A glutamate in a surface loop, within reach of both helices of the binder, is the most distinctive residue of this site. It belongs to a bacterial dinitrogenase iron-molybdenum cofactor biosynthesis domain-containing protein, and the binder is a 66-residue minibinder. Nothing here is measured: all structures and binding effects are computational predictions.

Target sequence: MLIACATDNGTEFCIRHFGDAIYYDIYEIDSNSIVFINRIENTTEEEKKHADPNKAKGILSILKKENINIAITKVFGPNIKRISKKLLPVISENILIEESLNELQKNYDLLLNILSKSNHSYFDLLSNKEVILNE

Starting binder: MLSEELQEKIEKFTENYKKQKAIGLKIDFEFFLEMFEERLYGIDITEEEYEEIEKELKKIYEEENQ

Modelled complex:
């Protein structure tokens, strides 16, 4: 499964909403490995407007085209409902990407089941639970 | 008065925040509150319950960031 990590430095999740990250670092996870694949830069607009809702739409489109299954960050903000229609948002309260990826890997089989159902939901990494979003 | 479920969510969130702060997490109260609010999606809470949550989280944040 392919995971997009919202980050400014490649080590820590950003401390802004998902759509405002400088980079989206792509990892592939299976039950045996975690492999860095690629970095996507958030340069969809040269205008660089913070908290711009259209920025989140642009990056979502790109992530969907790249067959990204999961997006992970500390805060998605109000766009979590839109994001959940295209991929599974995972809320991580941890600062370190590596720790969160290890925790995701421990839940690999659960996450596969969630992805197969195509629910309108998010996954809370602190509780290891899927939460259904109301429409 | 917060339900037992909401109290447990605050406790678990706070426990993890202390761990992340110890290894370098630096955020203001607004972002701290937003991180917790993400755990409330899909839960019906009253305006009064939300105000109690915010008050409790502000108290915790101030204690941790004196």
């Amino acid at each position: 499964m392919l995971i997009a990590c919202a980050t400014d430095n490649g080590t820590e999740f950003c401390i802004r909403h998902f759509g405002d990250a400088i980079y989206y670092d792509i990892y592939e996870i299976d039950s045996n490995s975690i492999v860095f694949i690629n970095r996507i830069e958030n340069t969809t607009e040269e205008e660089k407007k913070h908290a711009d809702p259209n920025k989140a739409k642009g990056i979502l489109s790109i992530l969907k085209k790249e067959n990204i299954n999961i997006a992970i960050t500390k805060v998605f903000g109000p766009n979590i409902k839109r994001i959940s229609k295209k991929l599974l948002p995972v809320i991580s309260e941890n600062i370190l990407i590596e720790e969160s990826l290890n925790e995701l890997q421990k839940n690999y089989d659960l996450l596969l089941n969630i992805l197969s159902k195509s629910n309108h939901s998010y996954f809370d990494l602190l509780s290891n639970k899927e939460v259904i979003l109301n429409e | 008065m917060l339900s037992e479920e909401l109290q447990e969510k605050i406790e678990k969130f706070t426990e993890n925040y202390k761990k992340q702060k110890a290894i370098g997490l630096k955020i203001d109260f607004e972002f701290f509150l937003e991180m917790f609010e993400e755990r409330l999606y899909g839960i019906d809470i009253t305006e009064e319950e939300y105000e109690e949550i915010e008050k409790e989280l502000k108290k915790i944040y101030e204690e941790e960031n004196q």

That glutamate is target E93. The binder's first helix runs past it and target N94, I95 and L126, while the second lies along target K74 to G77. Each round mutates the incumbent, the best design so far, and is judged against it.

## Round 1: I23L and R39E

With I23L and R39E, predicted binding is much weaker, and no reliable pose emerges. In the incumbent, binder I23 rests against target I95 and L96, and binder R39 forms salt bridges with target E93 and D124. A glutamate between those acids would probably be repelled, though the two mutations cannot be separated.

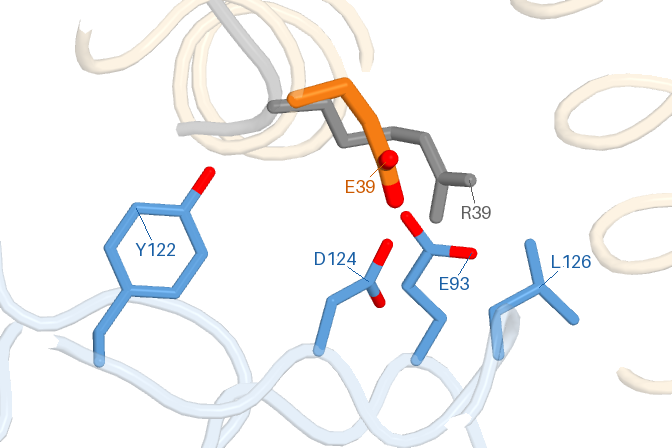
R39E near target E93, D124 and L126, overlaid on the incumbent's pose, with the old side chain gray, the new one orange and target residues blue. Throughout, dashed lines are the polar contacts of just the one model drawn; the text goes by what most predictions agree on, which may be fewer bonds.

## Round 2: N16Y and M35F

The N16Y and M35F variant is predicted to bind far more weakly. Binder N16, in the first helix, touches target L126, and M35, in the second, lies against target K74, V75 and E93. Two added rings may crowd the interface, but the placement is too uncertain to tell.

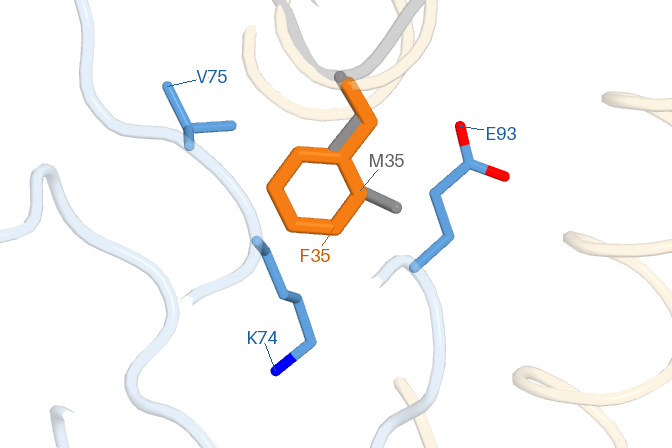
M35F overlaid on the incumbent's pose, with target K74, V75 and E93.

## Round 3: E34Q and R39L

Combining E34Q with R39L gives what is expected to be a much weaker binder, with no dependable pose. Binder E34 hydrogen-bonds to target H17, which glutamine could still do. Leucine cannot replace the salt bridges of R39, making it the likelier cause.

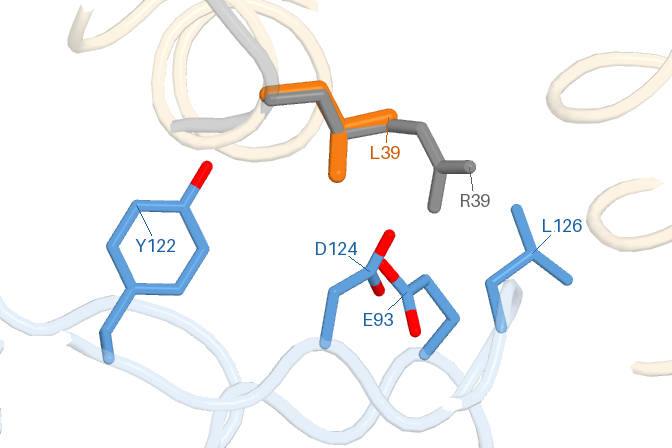
R39L with target E93, Y122, D124 and L126.

## Round 4: E4K

E4K leaves predicted binding about the same, and the incumbent stays. Neither residue at this early first-helix position keeps contact with the target, which probably explains why reversing the charge matters so little.

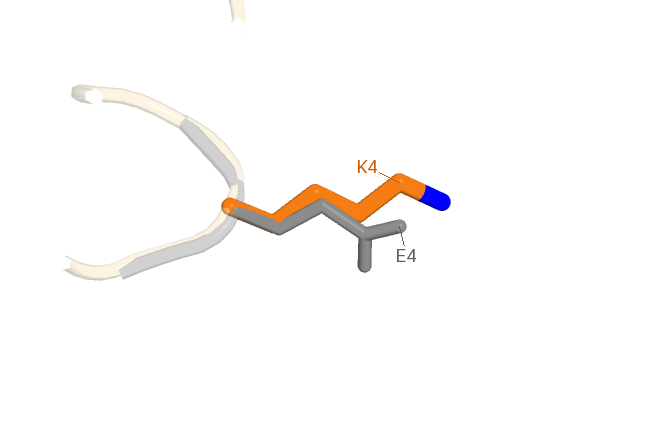
E4K, with no target residue close enough to draw.

## Round 5: Q20I

After Q20I, predicted binding is weaker. Binder Q20, in the first helix, hydrogen-bonds to target N94 and the backbone of I95. Isoleucine has no polar group to do this and instead touches target I15 and K74, apparently a poor exchange.

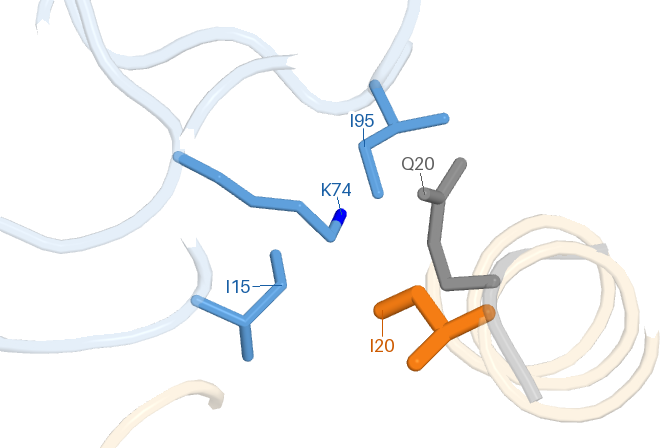
Q20I with target I15, K74 and I95, the old binder overlaid on the new pose.

## Round 6: K9L and I23K

The K9L and I23K variant is predicted to bind more tightly and becomes the incumbent, carrying both mutations forward. Binder position 9 has no steady target contact before or after. Position 23 trades hydrophobic contact with target I95 and L96 for a salt bridge to target E99. That charge pair is the plausible source of the gain, although neither mutation is tested alone.

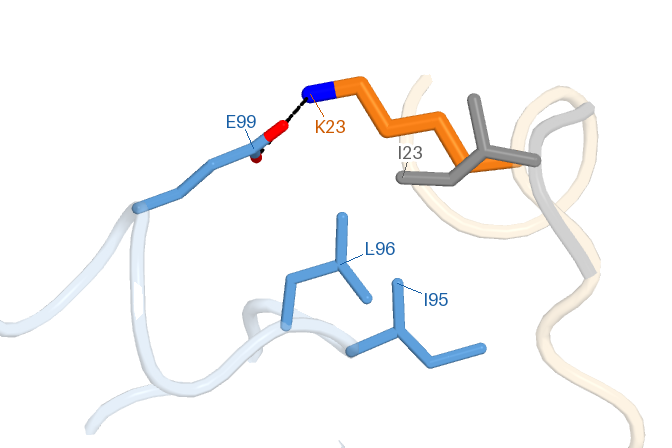
I23K with target I95, L96 and E99.

## Round 7: F13K and M35K

F13K with M35K makes predicted binding far weaker and leaves the pose unresolved. Binder F13 and M35 both touch target E93, which might seem to invite lysines. However, position 35 also adjoins target K74, where another positive charge could be repelled.

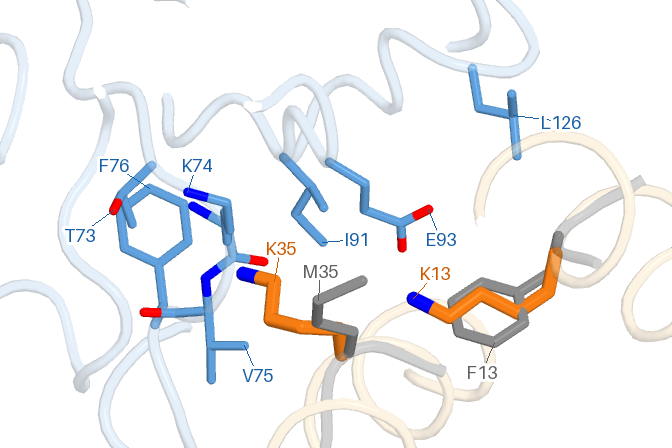
M35K and F13K overlaid on the incumbent's pose, with target K74, V75, E93 and L126.

## Round 8: M35Y and G42I

Together, M35Y and G42I are expected to give a weaker binder. The tyrosine hydrogen-bonds to target K74 and the backbone of S92, and the isoleucine, in a binder loop, settles against target V131, which glycine only grazed. Meanwhile, binder Q20 loses its hydrogen bond to target N94, and binder R39 its salt bridge to target E93. New contacts alone do not guarantee a gain.

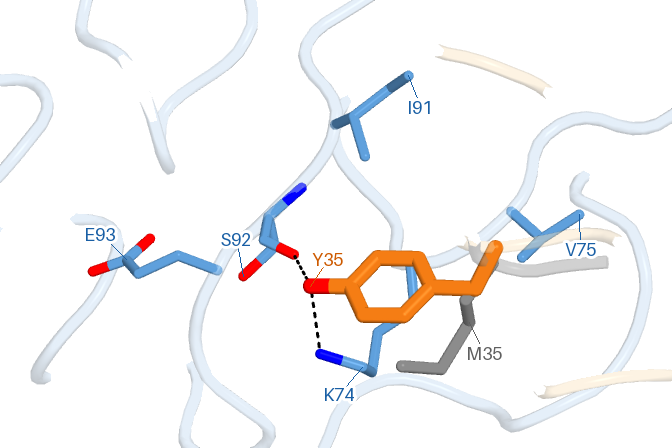
M35Y with target K74, V75, I91, S92 and E93.

## Round 9: K12D and Q20R

Predicted binding is much weaker with K12D and Q20R, and the binder cannot be placed reliably. Binder K12 only brushes target L126, whereas Q20 hydrogen-bonds to target N94 and the I95 backbone. The arginine therefore seems the greater disturbance.

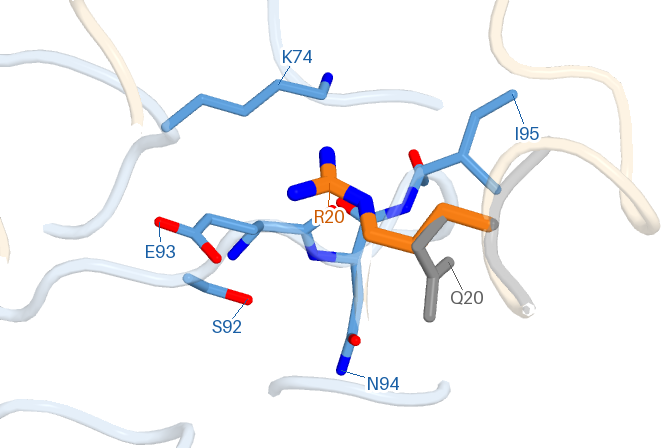
Q20R overlaid on the incumbent's pose, with target K74, E93, N94 and I95.

## Round 10: Y41L

Y41L leaves predicted binding essentially unchanged and is not kept. In the loop after the second helix, binder Y41 touches target G77 and I80, while leucine touches target I80 and L133. Hydrophobic contact seems sufficient here, with or without a ring.

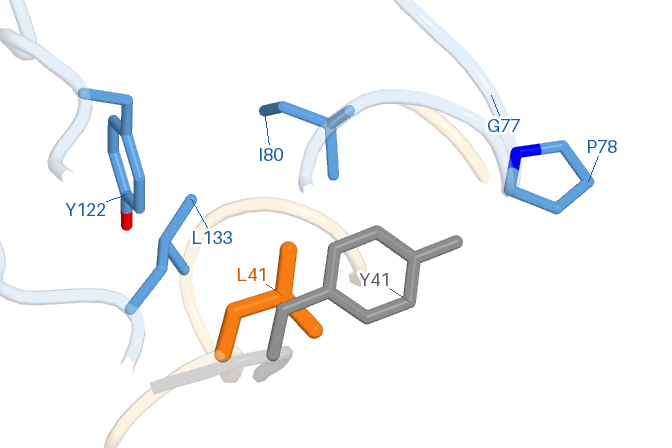
Y41L with target G77, I80, Y122 and L133.

## Round 11: M35F

On its own, M35F is predicted to bind more weakly. The phenylalanine keeps methionine's contacts with target K74 and V75 but not E93, and binder Q20 loses its hydrogen bond to target N94. A rigid, uncharged ring may fit poorly between these charged target residues.

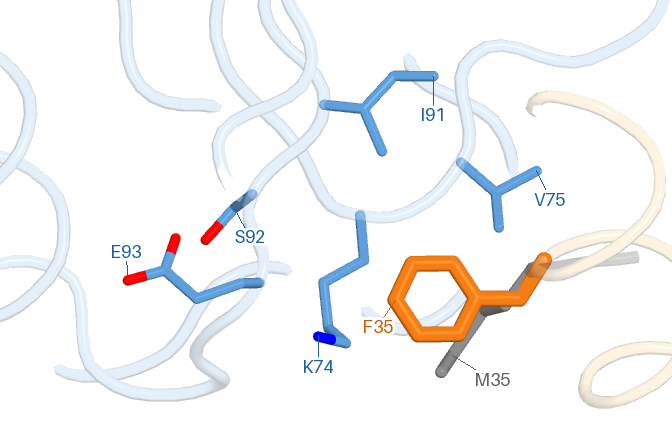
M35F with target K74, V75, I91, S92 and E93.

## Round 12: G24R

With G24R, the design is expected to be a weaker binder. Glycine and arginine alike only skim target I95, so the direct contacts do not explain the result. The binder loop after the first helix may need glycine's backbone freedom.

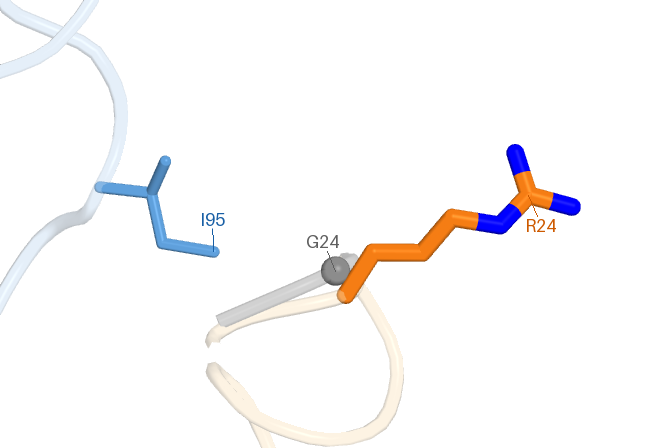
G24R with target I95.

## Round 13: K12R and E34Q

K12R and E34Q together weaken predicted binding. Binder position 12 stays at the fringe of target L126, and Q34 keeps the hydrogen bond to target H17, though it packs less against the ring. A neutral amide may be a poorer partner for histidine, but the contacts change too little to settle the cause.

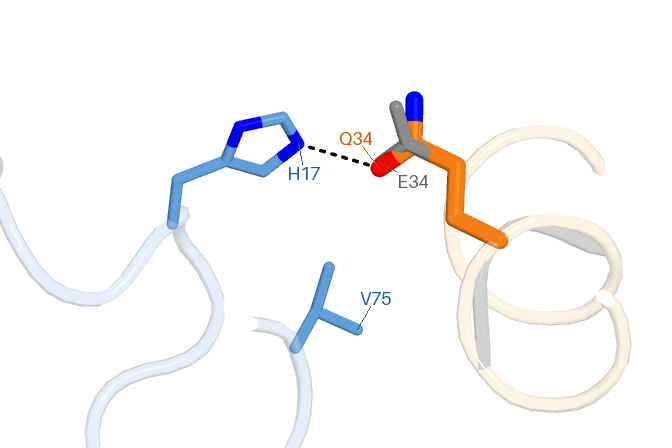
E34Q with target H17 and V75.

## Round 14: F31D and R39E

The F31D and R39E variant is predicted to bind much more weakly, with no trustworthy pose. Binder F31, in the second helix, covers target I15, R16, K74 and V75, a surface that a small, charged aspartate cannot fill. R39E again puts an acid beside target E93 and D124. Either could be enough.

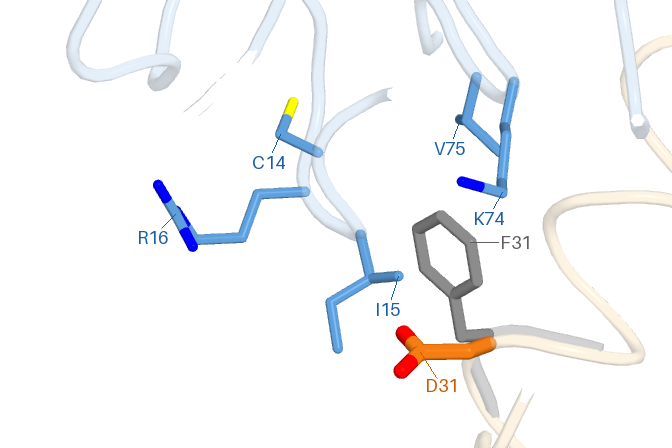
F31D overlaid on the incumbent's pose, with target I15, R16, K74 and V75.

## Round 15: Q20R

Q20R alone makes predicted binding far weaker. The arginine still touches target E93 and N94 and hydrogen-bonds to the E93 backbone, but glutamine's bonds to target N94 and the I95 backbone are gone. Together with round 5, this suggests that the loop suits an amide of glutamine's reach.

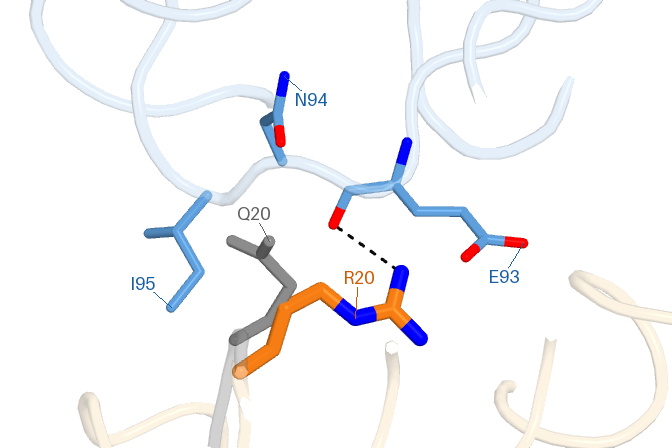
Q20R with target E93, N94 and I95.

## Round 16: N16K and E38P

N16K with E38P is expected to give a far weaker binder, and its pose is uncertain. Binder N16 touches target L126, while binder E38 lies against target V75, F76 and I91 and hydrogen-bonds to the backbone of F76 and G77. Proline cannot supply those bonds and may distort the second helix, though the lysine could also contribute.

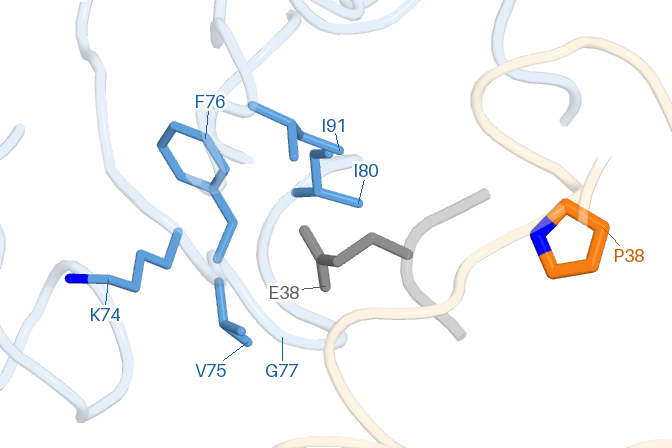
E38P overlaid on the incumbent's pose, with target V75, F76, G77 and I91.

## Round 17: M35E

With M35E, predicted binding is much stronger, and this variant becomes the incumbent. The glutamate keeps contact with target V75 and turns methionine's simple packing against target K74 into a salt bridge. Binder K12 and N16 gain hydrogen bonds to the backbone of target L126 and E93, respectively, while binder Q20 loses its bond to target N94 and binder R39 its bridge to target E93. These shifts also occur in round 8, so the new charge pair is the likelier explanation.

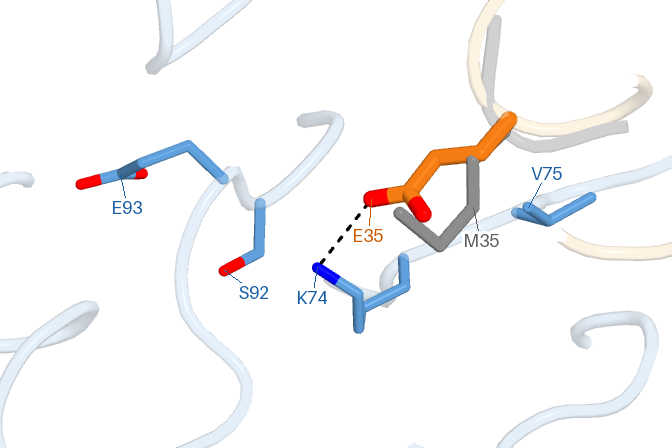
M35E with target K74, V75, S92 and E93.

## Round 18: F31M and R39H

The F31M and R39H variant is predicted to bind far more weakly. The methionine retains target V75 but loses the ring's contacts with target I15, R16 and K74. The histidine still touches target L126 but offers target D124 a hydrogen bond in place of a salt bridge. Both losses may matter.

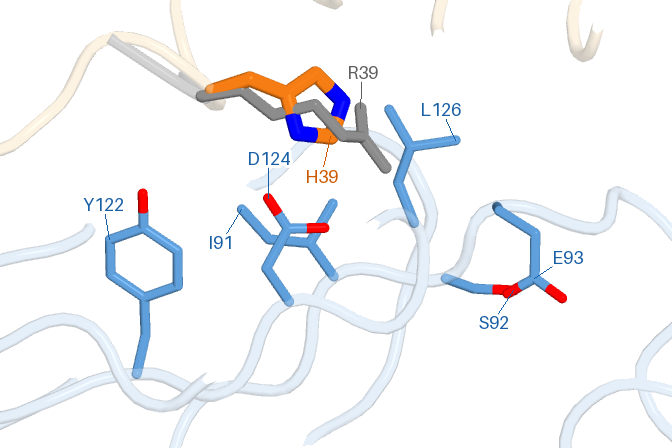
R39H with target E93, Y122, D124 and L126.

## What this target wants

The best design is the round 17 variant, carrying K9L, I23K and M35E. It is predicted to bind much more tightly than the starting binder, with a confidently modelled interface.

Final binder: MLSEELQELIEKFTENYKKQKAKGLKIDFEFFLEEFEERLYGIDITEEEYEEIEKELKKIYEEENQ

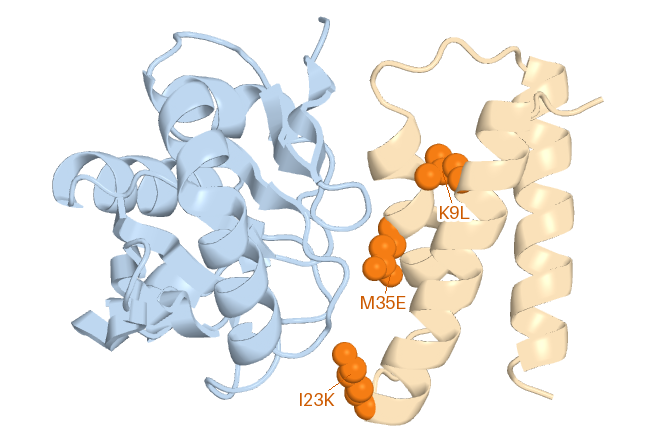
The final complex, with the target pale blue, the binder pale orange and side chains that differ from the start as orange spheres.

The predictions favor charges matched to individual target residues. The clearest case is glutamate at binder position 35, facing target K74. Lysine at 23, facing target E99, and arginine at 39, facing target D124, also appear favorable, although both positions change only in paired mutations.

They also favor glutamine at binder position 20, bonded to the target I95 backbone, and glycine at 24. Paired mutations suggest keeping binder F31 over target I15, R16, K74 and V75, binder E34 beside target H17, and binder E38 against the backbone of target F76 and G77. Binder position 41 accepts tyrosine or leucine against target I80, and position 4 accepts either charge.

The changes to avoid, by these predictions, are isoleucine or arginine at binder position 20, arginine at 24 and phenylalanine at 35. Tyrosine or lysine at 35, proline at 38, and replacements for binder F31 or R39 are probably unfavorable too.